# Side-chain swaps on a nanobody against YjhB

The nanobody covered a patch of the Bacillales ADP-ribose pyrophosphatase YjhB, a NUDIX enzyme, made up of one face of a helix, the neighbouring loops and a short stretch of strand. Charged side chains surrounded a few hydrophobic ones there.

Target sequence: MNYIRHLRSMVGHEKVLMVVAGALVFNEKNQLLLQLRTDSESWGVPGGFMELDESVQDTARREVFEETGLILKEMELFGIYSGPQKHKVFGNGDQAAVVEICFSCQSYEGELVNENEESLSNRFFDLDDLPDYIFQDHQQVIDDVKNQRETPVVG

Starting nanobody: QVQLAESGGGLVQAGGSLRLSCAASGRTDNIYLMGWFRQAPGKERDFVAGILWRDDNTYYADSVKGRFTITRDNYKNTLYLQMDSLKPEDTAVYYCKGYLKGSSPSEFEDVWGQGTLVTVSS

Co-folded model of the target and the binder:
């Protein structure tokens, strides 16, 4: 039983603090990797919930591999995002106040998987030609990338 | 320290099969992901397949998808690559690679095996 499932068996749908980690992955053309999410049909940054006994960098590397097939190498902290705007209500009624750790990474191995169970599409985009429907939870971090905010961002 | 040792390479006719093994020893509890790479003469090392060490999540290069299967045996700390329907283009030295958990985001550590030659004759 993973941590999230176990926690929910004890607390039901109550709002809990959760940590999410992910990565802004850039290819050699400085294009940003986004995934078209199955659950929201919007484009977001790959990442997911931290499990027990992981570091945030472990979480980011694991989730990016699971969702995209890419194996991240060296990363840098891009930003930490928290606050009332990070409240989430999931389809089943579960509630989370999320702290999101976002890394940046320009060095990776593996081959990008175009689609899988969690993603309808994985694609690299030019920063000046991003798709129209950005996942709302990631609008701030993507804006910070585009505006070249000084890192690490505390948002 | 982690050490990786490949075996199982050899000569095989096109259409045939081979199974490669990669035995991991040492501090294997820090491995989070394992992979196979290959290097044909005069070429760079190319990704073949990867697998999470604690889950069965796997990914393959397009050139081998449907023909190769990566698996692991956690009791033996051994990674496998089953290669079926081999083609002359699969001729290469095959390398096992381990990816270790980092103590910080900027610290990346991996380890390579010595390689095992696979030759596919037409």

Residues are numbered sequentially along each chain, not by an antibody scheme. Every structure and every change in binding described here was predicted, and none was measured. Each variant was built on the running best and compared with it, beginning with the starting nanobody.

## 1. Y32F and S106N

Y32F in CDR1 with S106N in CDR3 ranked far lower. Phe32 still lay against target Arg61 and added Arg62, while Asn106 gained hydrogen bonds to target Gln57 and Arg61. Nearby, binder Ser103 and Pro105 lost backbone bonds to target Gln57 and Met75, respectively. A disturbed CDR3 may have outweighed the gains, but neither swap could be blamed alone.

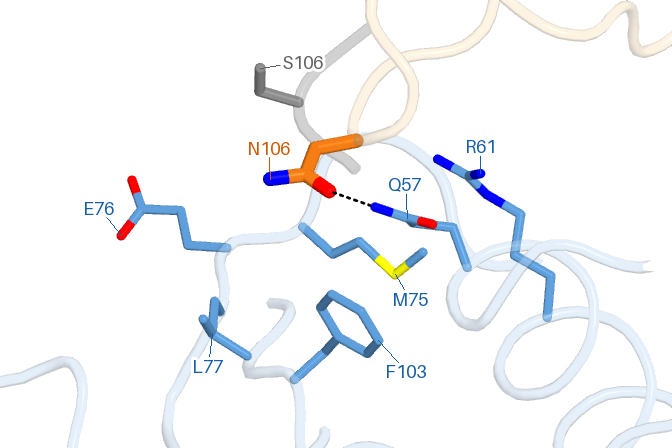
S106N near target Gln57, Arg61 and Met75, with the old side chain gray, the new one orange and target residues blue. Throughout, dashed lines are the polar contacts of just the one model drawn; some don't hold up in repeat predictions, and the text doesn't count them.

## 2. Y99L and F108Y

The CDR3 swaps Y99L and F108Y gave a much lower rank, with no reliable binding pose. Tyr99 had rested on target Ile71 and hydrogen-bonded to Glu109, a bond leucine's side chain cannot make. Phe108 had lain along target Lys73 and Glu74, where an added hydroxyl might have fitted poorly.

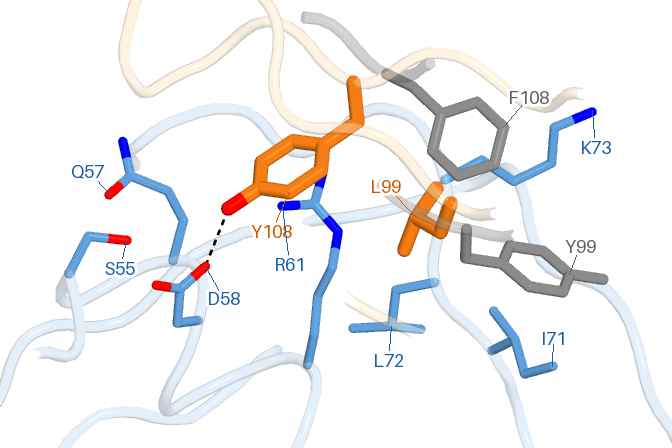
F108Y and Y99L with target Arg61, Ile71, Leu72 and Lys73.

## 3. I51V and S103T

With I51V in CDR2 and S103T in CDR3, the rank hardly moved. Valine, like isoleucine, only grazed target Phe65. Thr103 kept the bond to target Gln57, which came from the binder's backbone and so probably depended little on the side chain.

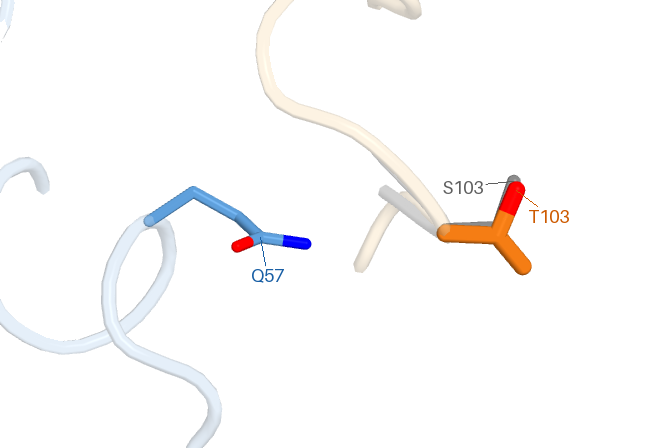
S103T beside target Gln57.

## 4. G102A and F108L

G102A and F108L, both in CDR3, ranked far below the running best. Gly102 had made a backbone hydrogen bond to target Gln57, whereas alanine held no steady contact, perhaps because the loop needed glycine's flexibility. Leu108 gave up the ring's packing on target Lys73 and Glu74, instead meeting Arg61 and bonding backbone to backbone with Lys73.

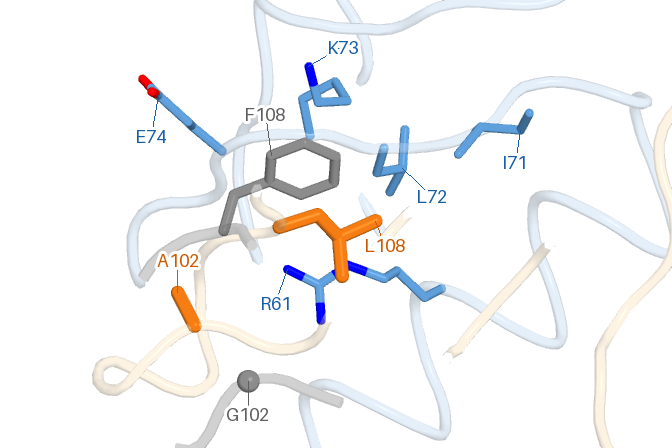
F108L and G102A with target Arg61, Lys73 and Glu74.

## 5. G50D and Y59T

The CDR2 pair G50D and Y59T ranked much lower and could not be placed with confidence. Gly50 had just brushed target Phe65, so aspartate may have forced a charge against a hydrophobic surface. Tyr59 had covered target Phe65, Glu66, Gly69 and Val113, bonding to Asn116 and the Glu66 backbone, a span threonine was probably too short to cover.

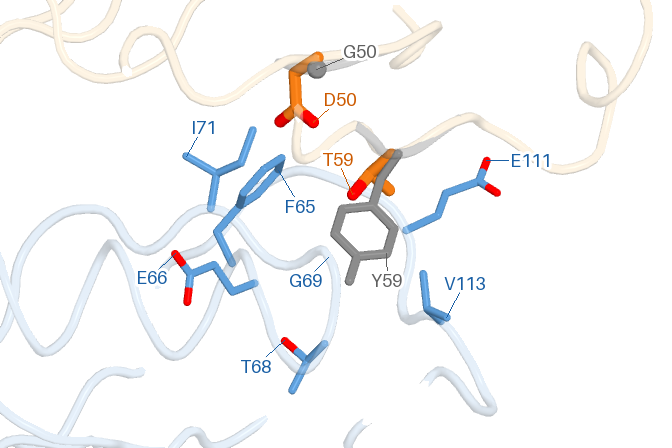
Y59T and G50D, laid onto the earlier design's pose, near target Phe65, Glu66 and Gly69.

## 6. N57S and K101R

N57S in CDR2 and K101R in CDR3 left the rank about level. Ser57 replaced packing on target Glu66 with a hydrogen bond. Lys101 had scarcely reached target Asp58, whereas arginine formed a salt bridge with it, though close to the positive Arg61. That repulsion and lost contacts, including binder Ser103's bond to target Gln57, may have offset the gains.

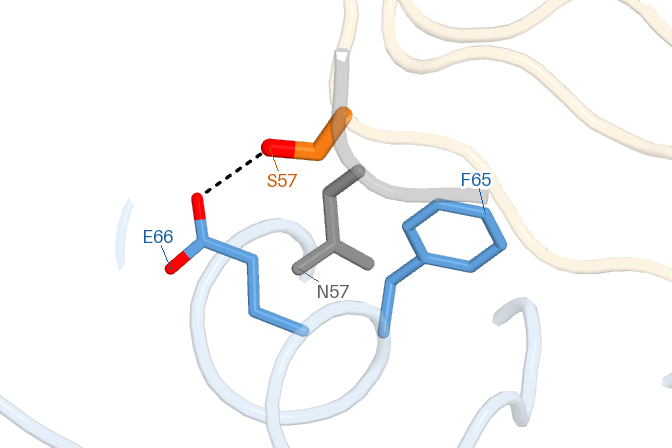
N57S beside target Phe65 and Glu66.

## 7. G50D and Y59G

Combining G50D with Y59G in CDR2 sent the rank far down, and no dependable pose emerged. Glycine removed the side chain that had covered target Phe65 and Gly69. Since this variant shared Asp50 with variant 5, the aspartate could have accounted for both results, though it was never tested alone.

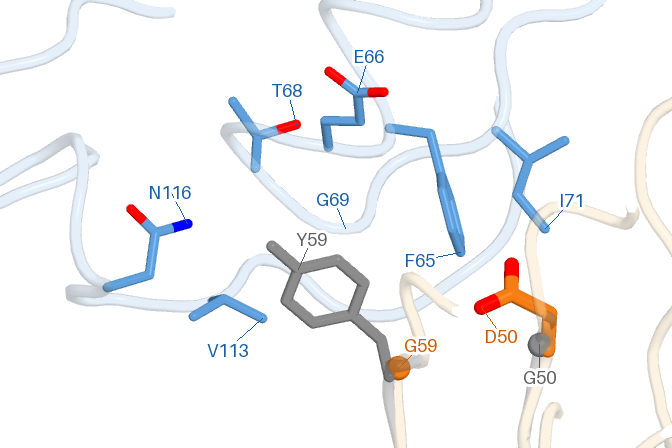
Y59G and G50D, laid onto the earlier design's pose, near target Phe65, Glu66 and Ile71.

## 8. G50R and S104H

G50R in CDR2 plus S104H in CDR3 ranked far lower. Arg50 reached target Phe65 and Ile71 and formed a salt bridge with Glu109, while His104 remained as marginal as serine near target Gln57. However, the binder's framework residues Phe37 and Phe47 came away from target Glu109 and Gly110. Position 50 may have lacked room for a side chain of either charge.

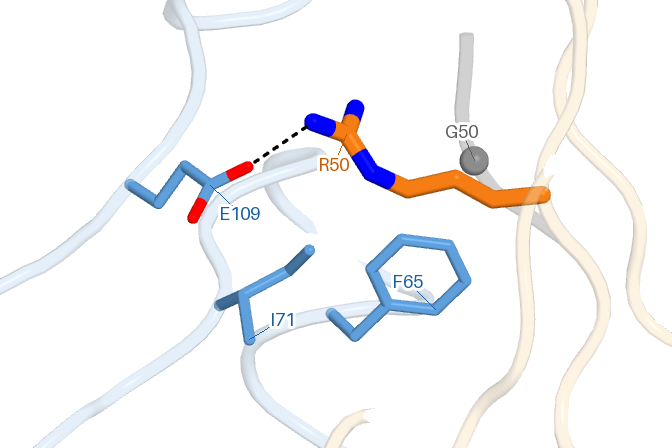
G50R among target Phe65, Ile71 and Glu109.

## 9. L33N and G102N

A steep drop in rank followed L33N in CDR1 and G102N in CDR3, and the pose became uncertain. Leu33 had nestled against target Phe65 and Ile71, a hydrophobic pair likely to suit a polar amide poorly. The variant also gave up Gly102, so the loop beside target Gln57 may have suffered too.

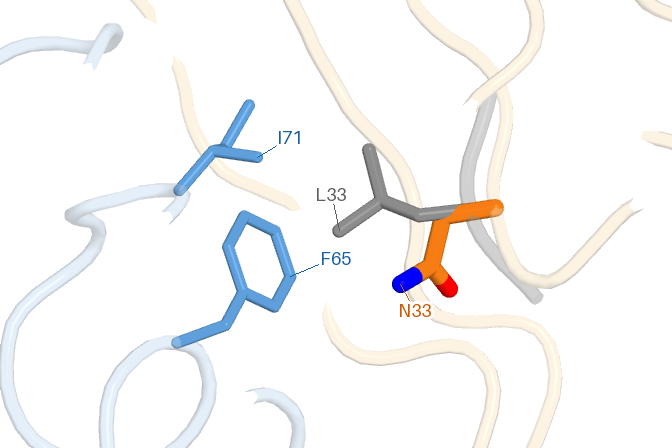
L33N, laid onto the earlier design's pose, beside target Phe65 and Ile71.

## 10. I51F and Y59Q

I51F and Y59Q in CDR2 ranked higher, and both were carried forward in the new running best. Phe51 still only skimmed target Phe65. Gln59 dropped tyrosine's contacts with target Val113 and Asn116, but packed on Phe65 and Gly69 and hydrogen-bonded to the backbones of both Phe65 and Glu66. Its flexible amide plausibly suited the exposed backbone at this end of the helix. Binder Arg54 also gained contacts with target Glu51 and Leu52. The swaps' separate contributions were unresolved.

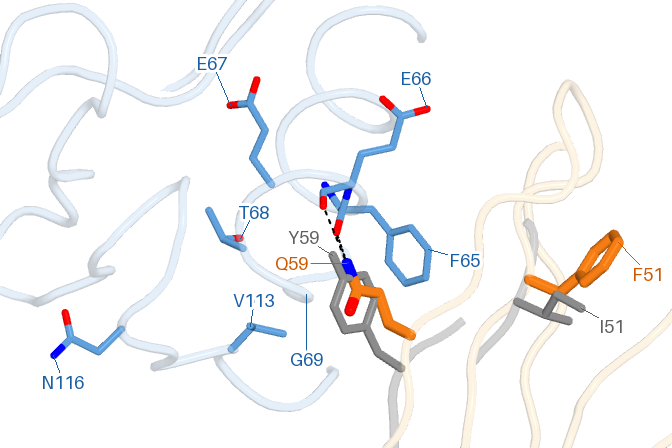
Y59Q and I51F with target Phe65, Glu66 and Gly69.

## 11. K97G and F108I

The variant carrying K97G and F108I in CDR3 ranked much lower. Glycine abolished Lys97's salt bridge with target Glu109. Ile108 touched target Arg61 and Lys73 but no longer Glu74. Losing either the charge pair or the flat ring could have explained the fall.

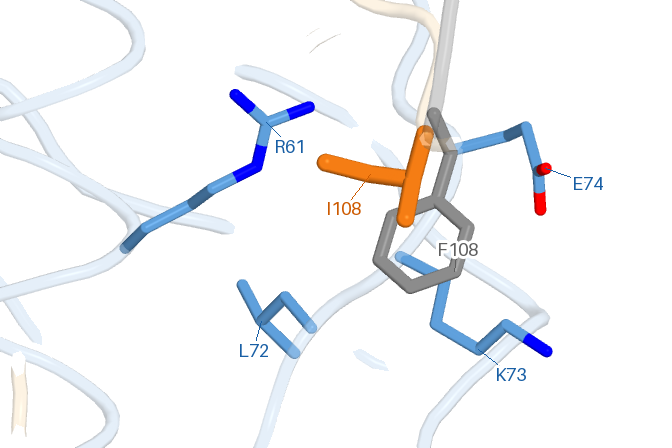
F108I near target Arg61, Lys73 and Glu74.

## 12. R54K and Q59Y

R54K and the reversion Q59Y, both in CDR2, lowered the rank. Arg54 had leaned on target Glu51 and bonded to the backbone of target Leu52, but lysine found no lasting partner. Tyr59 recovered its original contacts at the expense of the bond to target Phe65's backbone. This suggested that arginine, glutamine or both had been helping.

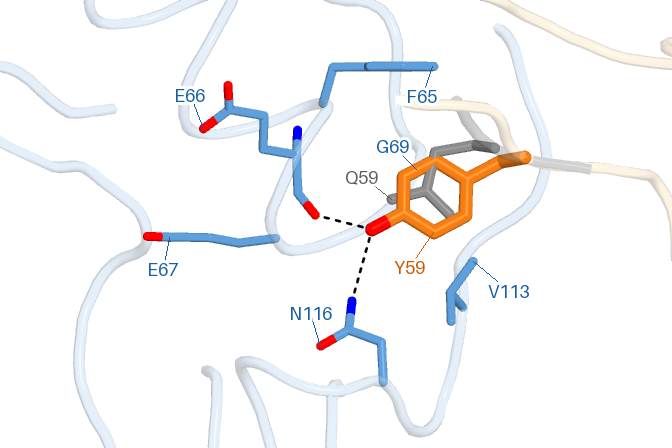
Q59Y with target Phe65, Glu66, Val113 and Asn116.

## 13. Y32W and N57H

Y32W in CDR1 with N57H in CDR2 ranked about the same as the running best. The larger Trp32 added target Ile71 to its contact with Arg61, and His57 added target Phe65 to Glu66. Binder Arg54 lost its bond to target Leu52, which may have cancelled any benefit from the extra packing.

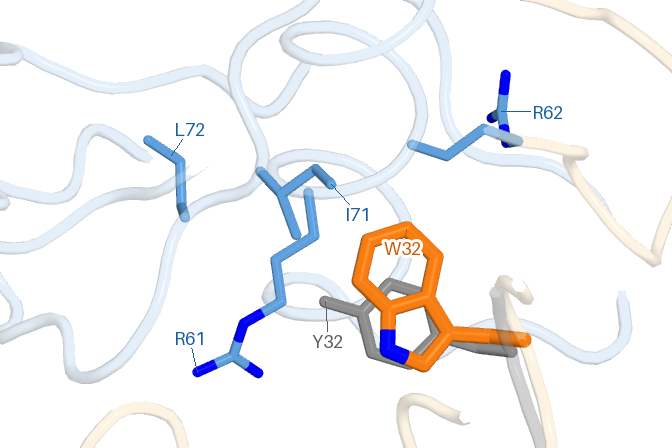
Y32W near target Arg61 and Ile71.

## 14. K101R and S106N

Together, the CDR3 swaps K101R and S106N ranked higher, and both were kept in the new running best. Arg101 turned a glancing contact with target Asp58 into a salt bridge, despite nearby Arg61. Asn106 retained serine's backbone bond to target Met75, packed against that residue and hydrogen-bonded to Gln57. Binder Tyr32 also gained a bond to target Leu72's backbone.

Both swaps had appeared earlier without improving the rank, so their value seemed to depend on the surrounding residues. Here, unlike in variant 1, binder position 32 kept its hydroxyl, and Phe51 and Gln59 were present.

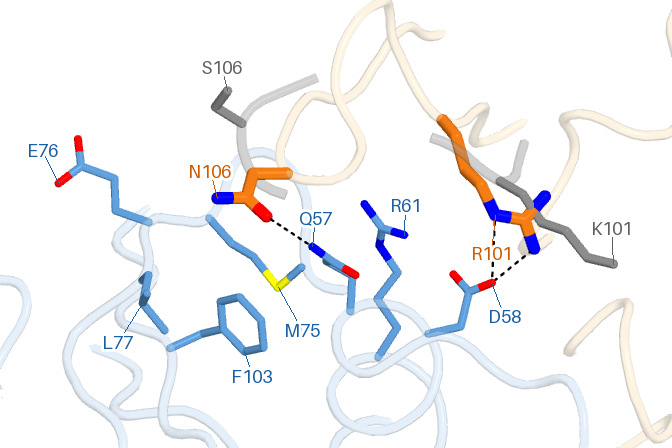
S106N and K101R with target Gln57, Asp58, Arg61 and Met75.

## 15. Y32W and R101L

Y32W in CDR1 and R101L in CDR3 ranked below the running best. Trp32 again reached target Ile71 but lacked tyrosine's bond to the Leu72 backbone. Uncharged Leu101 hardly met target Asp58. Since tryptophan had been tolerated in variant 13, the lost salt bridge was the likelier cause, although Tyr32 had not yet formed its bond then.

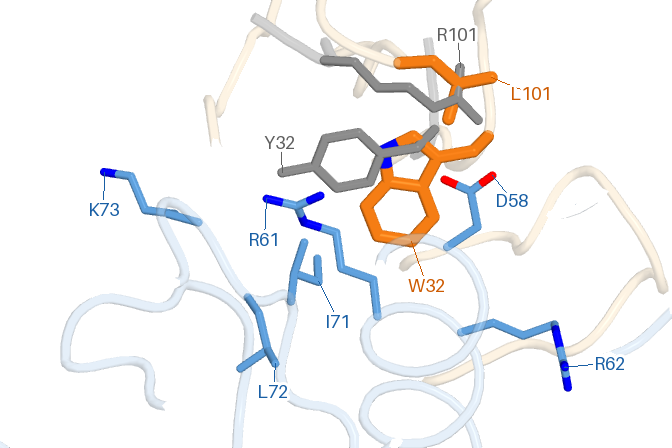
Y32W and R101L with target Asp58, Arg61, Ile71 and Leu72.

## The final design and the target's preferences

Variant 14 was the best overall. It carried I51F, Y59Q, K101R and S106N, ranked higher than the start and had a confidently predicted interface.

Final nanobody: QVQLAESGGGLVQAGGSLRLSCAASGRTDNIYLMGWFRQAPGKERDFVAGFLWRDDNTQYADSVKGRFTITRDNYKNTLYLQMDSLKPEDTAVYYCKGYLRGSSPNEFEDVWGQGTLVTVSS

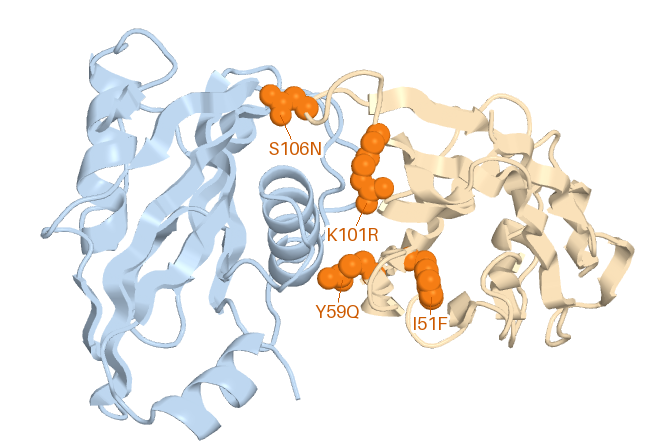
The whole final complex, with the target pale blue, the binder pale orange and side chains that differ from the start as orange spheres.

Because swaps came in pairs, preferences at single positions remained inferences. The predictions favored hydrophobic cover for target Phe65 and Ile71, supplied by binder Leu33, Phe47, Leu52 and Tyr99, with Phe108 lying along target Lys73 and Glu74. Around this centre they favored positive side chains facing the target's acids: binder Lys97 at Glu109, Arg101 at Asp58 and Arg54 at Glu54. Hydrogen bonds completed the fit, from binder Gln59 to the helix backbone, Tyr32 to target Leu72, Tyr99 to target Glu109 and Asn106 to target Gln57 and Met75.

Binder positions 51, 57 and 103 appeared tolerant of change. The predictions argued against replacing the binder's Gly50, Gly102 or Phe108, putting a polar residue at position 33, or removing its salt bridges. New contacts alone did not ensure a higher rank, and the predictions favored adding them with the hydrophobic centre intact.